# Editing a nanobody against a bacterial sugar epimerase

The target, a bacterial sugar epimerase: MSGPRLIPGGLHRDARGEVRFVNDFGLEGVDRFYAVSPATVGEVRGWVGHLREAKWFFVTRGVIEVGVVRPKVWGQVSANDEIQRFRLDADHPAILEVPPGHYTGSVARTGGAILLVFSTGKMADAKTDDFRMPSVAWEISE

The starting nanobody, numbered sequentially along its chain: QVQLVESGGGLVQAGGSLRLSCAASGSTISDYDTGWYRQAPGKQRELVAAIDISGNIVYADSVKGRFTLSRDNAKNTVYLQMNSLKPEDTAVYYCNVNRYRLYWGQGTQVTVSS

All structures and outcomes here are model predictions, untested by experiment.

## D33S

The binder's D33, in CDR1, lies against target P134, S135 and V136 and hydrogen-bonds to S135, including its backbone. What verdict would you give D33S for binding?

Very unfavourable; predicted binding drops sharply, and the model cannot place the mutant reliably. Serine is shorter and uncharged, so it probably cannot reproduce the carboxylate's hydrogen bonds. The starting design remains the current lead.

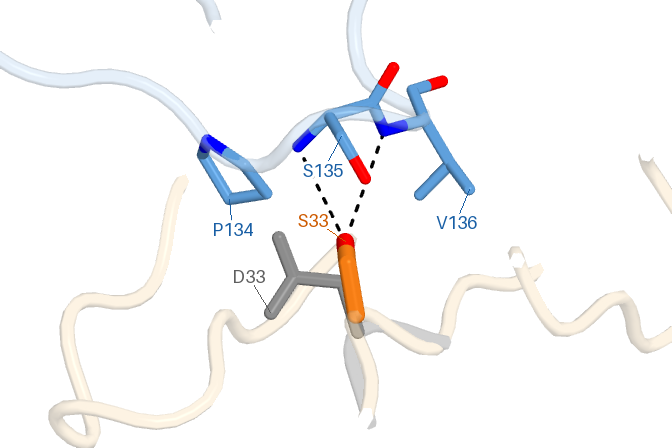
D33S beside target P134, S135 and V136, with the old side chain gray, the new one orange and target residues blue. The close-ups each come from a single predicted structure, whose polar contacts are dashed; a bond that most other predictions lack is treated as absent in the text.

## R101H

In CDR3, the binder's R101 rests against target G42. How does R101H look?

Poor; modelled binding deteriorates. H101 makes no lasting contact. Binder Y100 gains contact with target E43, but D33 stops packing against target S135 and N98 loses its hydrogen bond to the target's V44 backbone. Arginine's reach may help seat the whole loop.

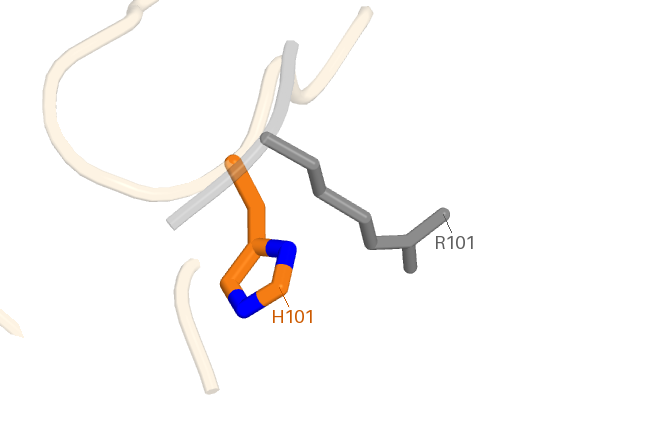
R101H, with the old binder laid onto the new pose and no target residue near enough to draw.

## D52I

The binder's D52, in CDR2, sits against target P134. How should the D52I mutant rank against the current lead?

Far below it in the prediction, with no dependable pose. A hydrophobic residue seems a natural partner for proline, but this spot may need aspartate's compact shape or its polarity.

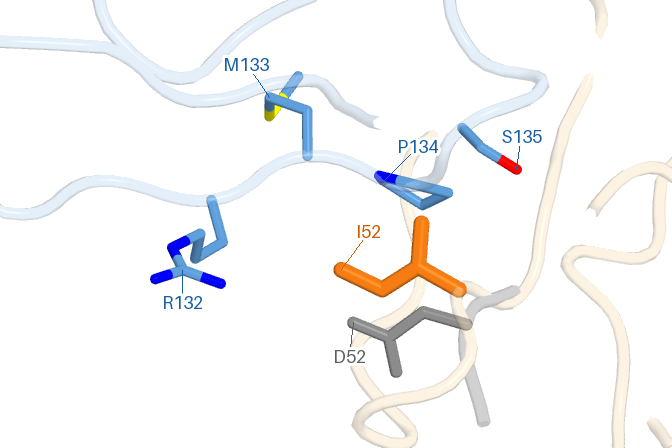
D52I on the earlier pose, beside target R132 through S135.

## N98R

N98, in the binder's CDR3, touches target V44 and hydrogen-bonds to both its backbone and target S135. Is the N98R mutant going to bind worse?

Yes, far worse by prediction, and its placement is uncertain. Asparagine's short amide bridges two stretches of the target, and arginine is probably too long to do the same.

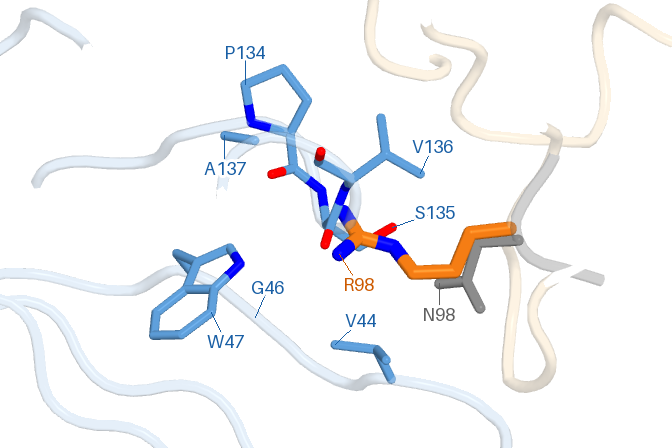
N98R on the earlier pose, near target V44, G46, W47 and P134 through A137.

## Y59F

The binder's Y59, in CDR2, only grazes target V77. What verdict would you give Y59F?

Neutral; computed binding is flat. F59 grazes V77 just as lightly, suggesting that the hydroxyl contributes little. The edit is not kept.

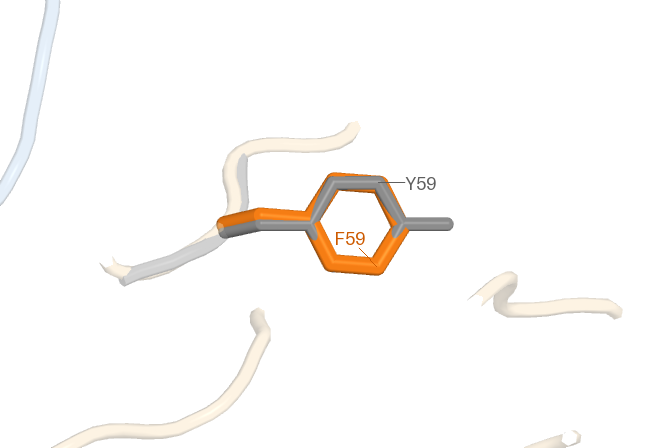
Y59F, with no target residue near enough to draw.

## D52W

Return to the binder's D52 and its contact with target P134. How does D52W look?

Very poor; predicted binding collapses, and no convincing complex emerges. Aromatic rings often stack well on proline, but tryptophan, like isoleucine, adds bulk and removes the charge. Either change could be responsible.

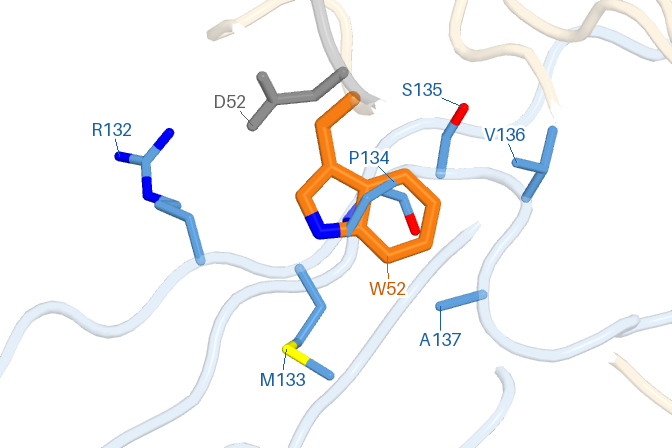
D52W on the earlier pose, beside target R132 through A137.

## L102S

L102, in the binder's CDR3, brushes target G42 and V136. Where should the L102S mutant rank?

Far below the current lead in the model, which finds no trustworthy pose. Such light contacts hardly explain so large a loss. Leucine may shelter the nearby nonpolar surface or support CDR3 in a way that a small polar residue cannot.

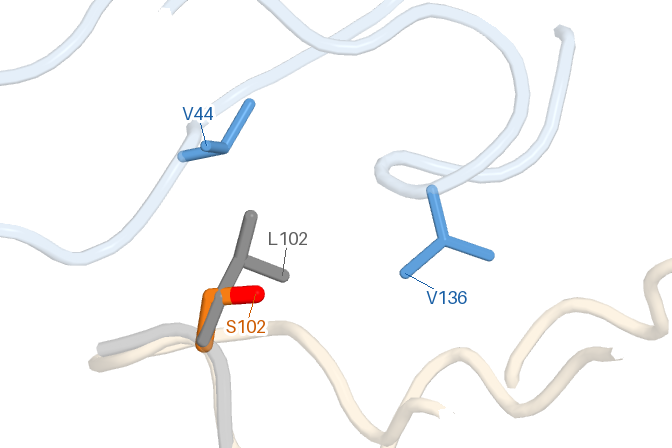
L102S on the earlier pose, near target V44 and V136.

## G35R

The binder's G35, in CDR1, makes glancing contact with target V136. Is the G35R mutant going to bind worse?

Yes, the prediction is much worse, with the binder's position unresolved. Having no side chain, glycine probably leaves room for the target's loop, room that a long, charged arginine would fill.

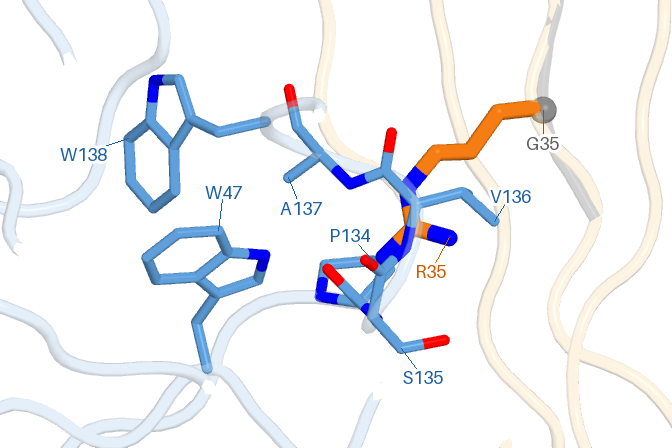
G35R on the earlier pose, near target W47 and P134 through W138.

## D33E and G35S

The binder's D33 hydrogen-bonds to target S135, while G35 skims target V136. What is your verdict on D33E with G35S?

Strongly unfavourable; expected binding falls steeply, and the pose is unreliable. Glutamate keeps the charge but may overshoot S135, while serine may crowd V136. The pair cannot tell us which matters more.

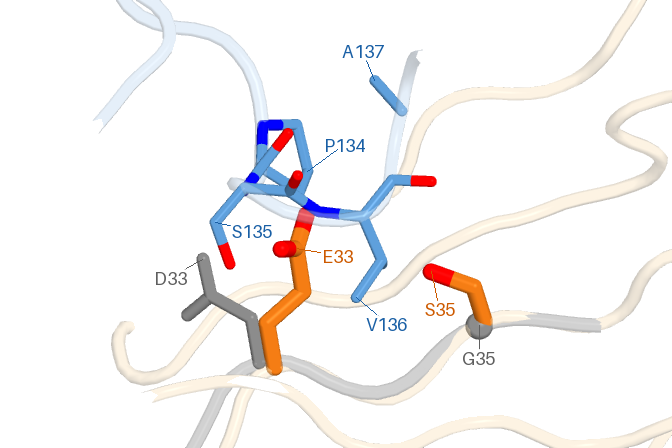
D33E and G35S on the earlier pose, beside target P134 through A137.

## Y100A

Y100, in the binder's CDR3, leans on target T40, and its backbone makes hydrogen bonds with target E43. How does Y100A look?

Unremarkable, with predicted binding about unchanged. A100 loses the T40 contact and one bond to E43 but keeps the backbone-to-backbone bond. The main chain seems to do the useful work here. The current lead keeps its tyrosine.

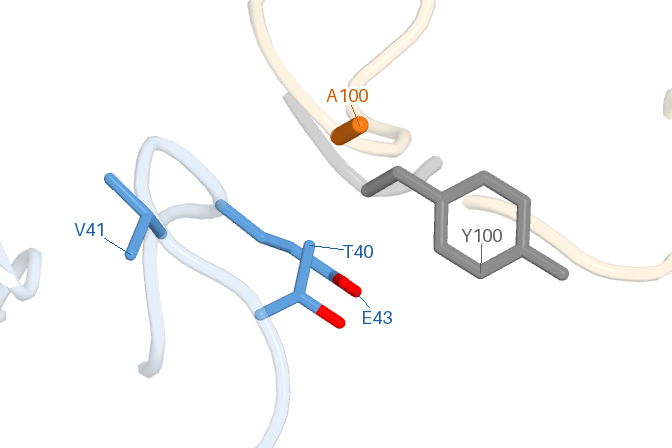
Y100A beside target T40, V41 and E43.

## L102F

Consider the binder's L102 again, lightly touching target G42 and V136. How should the L102F mutant rank?

Level with the current lead in the calculation. F102 presses against target V44, V136 and E139, yet the added contacts bring no clear gain. A large hydrophobic side chain appears to be tolerated, but the edit is not carried forward.

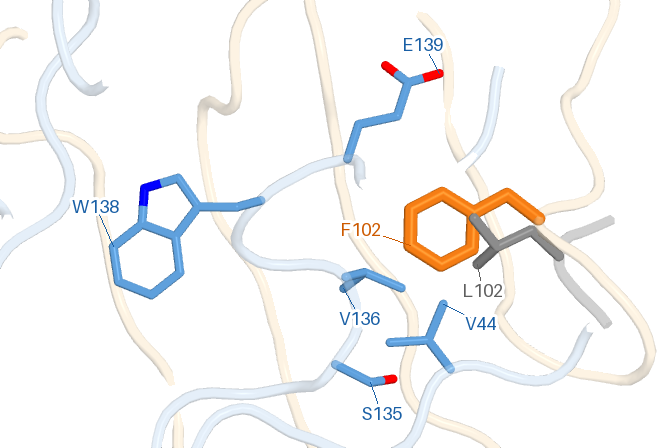
L102F among target V44, S135, V136, W138 and E139.

## N56F

The binder's N56, in CDR2, only just reaches target P134. Is the N56F mutant going to bind worse?

No, it is predicted to bind better. F56 settles against P134, and binder Y37 gains a hydrogen bond to the target's E139 backbone. The aromatic face likely covers the proline better than a small amide does. This mutant becomes the current lead.

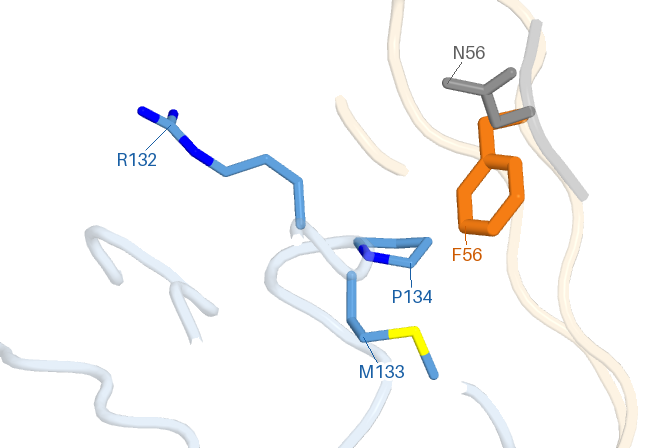
N56F beside target R132, M133 and P134.

## R101F

With F56 in place, the binder's R101 still lies against target G42. What verdict would you give R101F?

Very unfavourable; modelled binding plunges, leaving no credible pose. Neither histidine nor phenylalanine stands in for arginine, which suggests a need for its flexible length or positive charge. The lone glycine contact does not settle which.

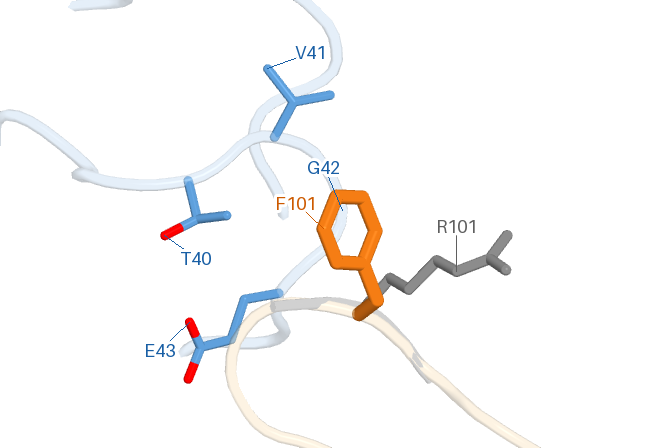
R101F on the earlier pose, near target T40 through E43.

## D33V

The binder's D33 bonds to target S135, between P134 and V136. How does D33V look?

Very poor; computed binding deteriorates badly, and the complex is uncertain. Valine might suit the two nonpolar neighbours, but its side chain cannot hydrogen-bond. Together with D33S, this points to a need for precisely placed acceptors.

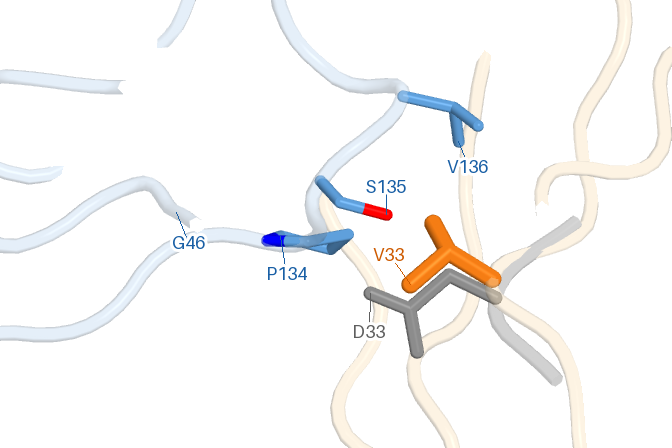
D33V on the earlier pose, near target G46 and P134 through V136.

## D33L and G35M

Take the binder's D33, bonded to target S135, together with G35 at the edge of target V136. Where should the mutant with D33L and G35M rank?

Far below the current lead by prediction, with no settled placement. Leucine gives up the side-chain hydrogen bonds, and methionine adds bulk where space may be scarce. Neither edit is isolated, though both explanations fit the single mutants.

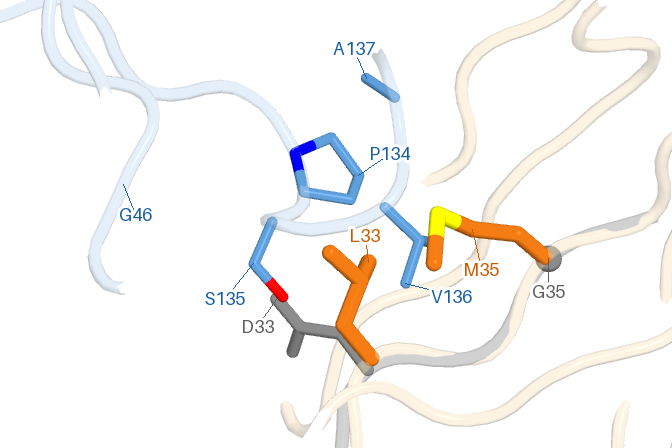
D33L and G35M on the earlier pose, near target G46 and P134 through A137.

## L102A

The binder's L102 has only faint contact with target G42 and V136. Is the L102A mutant going to bind worse?

Yes, far worse in the model, which cannot position it with confidence. Alanine is nonpolar yet fares like serine, so lost bulk is the likelier explanation for both.

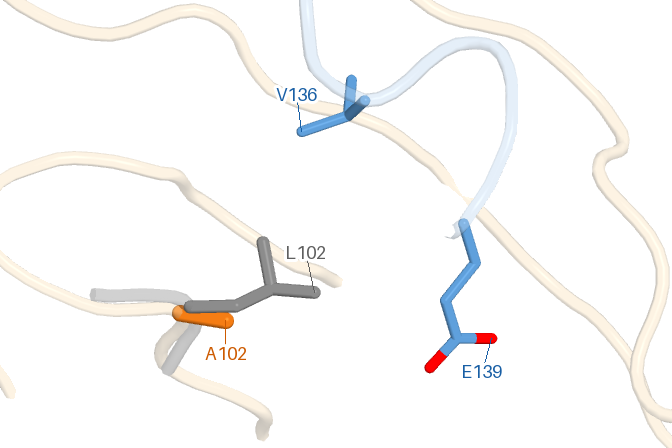
L102A near target V136 and E139.

## L102I

What verdict would you give L102I, which rearranges the atoms of the binder leucine that skims target G42 and V136?

Favourable; predicted binding goes up. I102 nestles against target V44, although binder Y37 loses its bond to target E139 and binder D61 stops packing against target S78. Phenylalanine also reaches V44 without a gain, so isoleucine's compact, branched shape may be what helps. L102I joins N56F in the current lead.

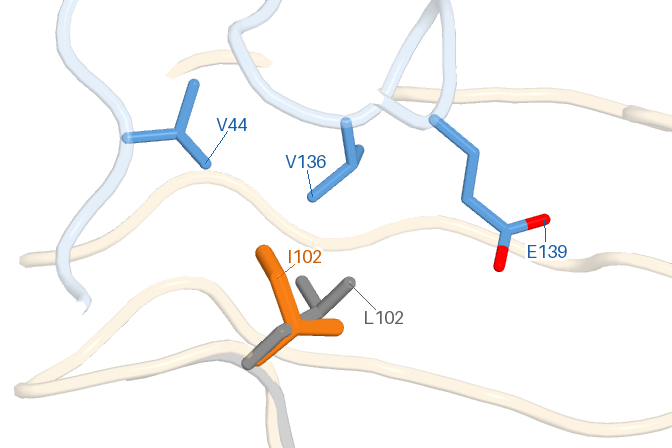
L102I beside target V44, V136 and E139.

## Y32P and T34S

In the binder's CDR1, Y32 has no persistent target contact and T34 just brushes target V136. How do Y32P and T34S look together?

Promising; expected binding improves. P32 still makes no lasting contact and S34 still only brushes V136, so the contacts do not explain the gain. The pair flanks D33 and may help shape its loop, but neither edit can be credited alone. Both are kept.

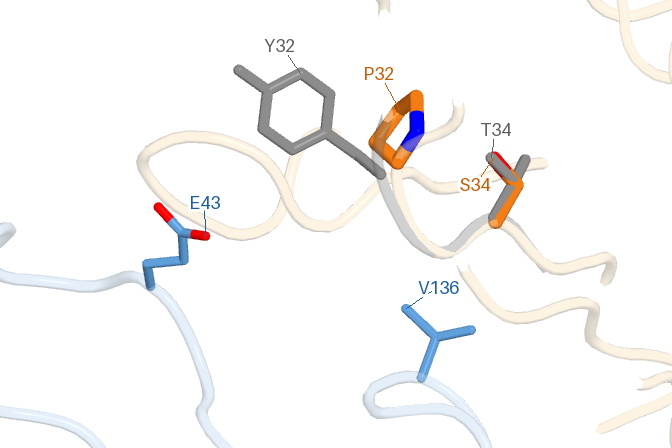
Y32P and T34S, with target E43 and V136.

## What the target wants

The best design carries Y32P, T34S, N56F and L102I. It is predicted to bind far better than the start, with a confidently modelled interface.

Its sequence: QVQLVESGGGLVQAGGSLRLSCAASGSTISDPDSGWYRQAPGKQRELVAAIDISGFIVYADSVKGRFTLSRDNAKNTVYLQMNSLKPEDTAVYYCNVNRYRIYWGQGTQVTVSS

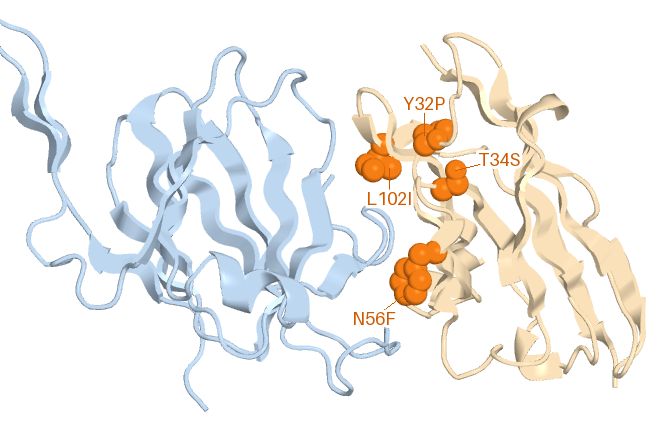
The final complex, with the target pale blue, the binder pale orange and side chains that differ from the start as orange spheres.

The predictions favor short polar side chains aimed at target S135: aspartate at binder position 33 and asparagine at 98, which also bonds to the target's V44 backbone. Around target P134, they favor keeping D52 and adding phenylalanine at 56, alongside binder A50 and V58. In CDR3, they favor arginine at 101 against target G42 and a sizeable hydrophobic residue at 102, with isoleucine against target V44 the best tried. Position 100 appears to work mainly through its backbone. In CDR1, P32 and S34 are favored as a pair.

Other binder contacts are never varied, so their importance is untested. Y37 bonds to the backbone of target V136 and A137, R45 forms a salt bridge with target E139, and W104 touches that same glutamate. L47 meets target V77 and A137, and N96 meets target V136.

The predictions argue against replacing D33, lengthening N98 to arginine, putting hydrophobic bulk at 52 or a ring at 101, and shrinking 102. Glycine is the safest choice at 35, where a large side chain probably crowds the target.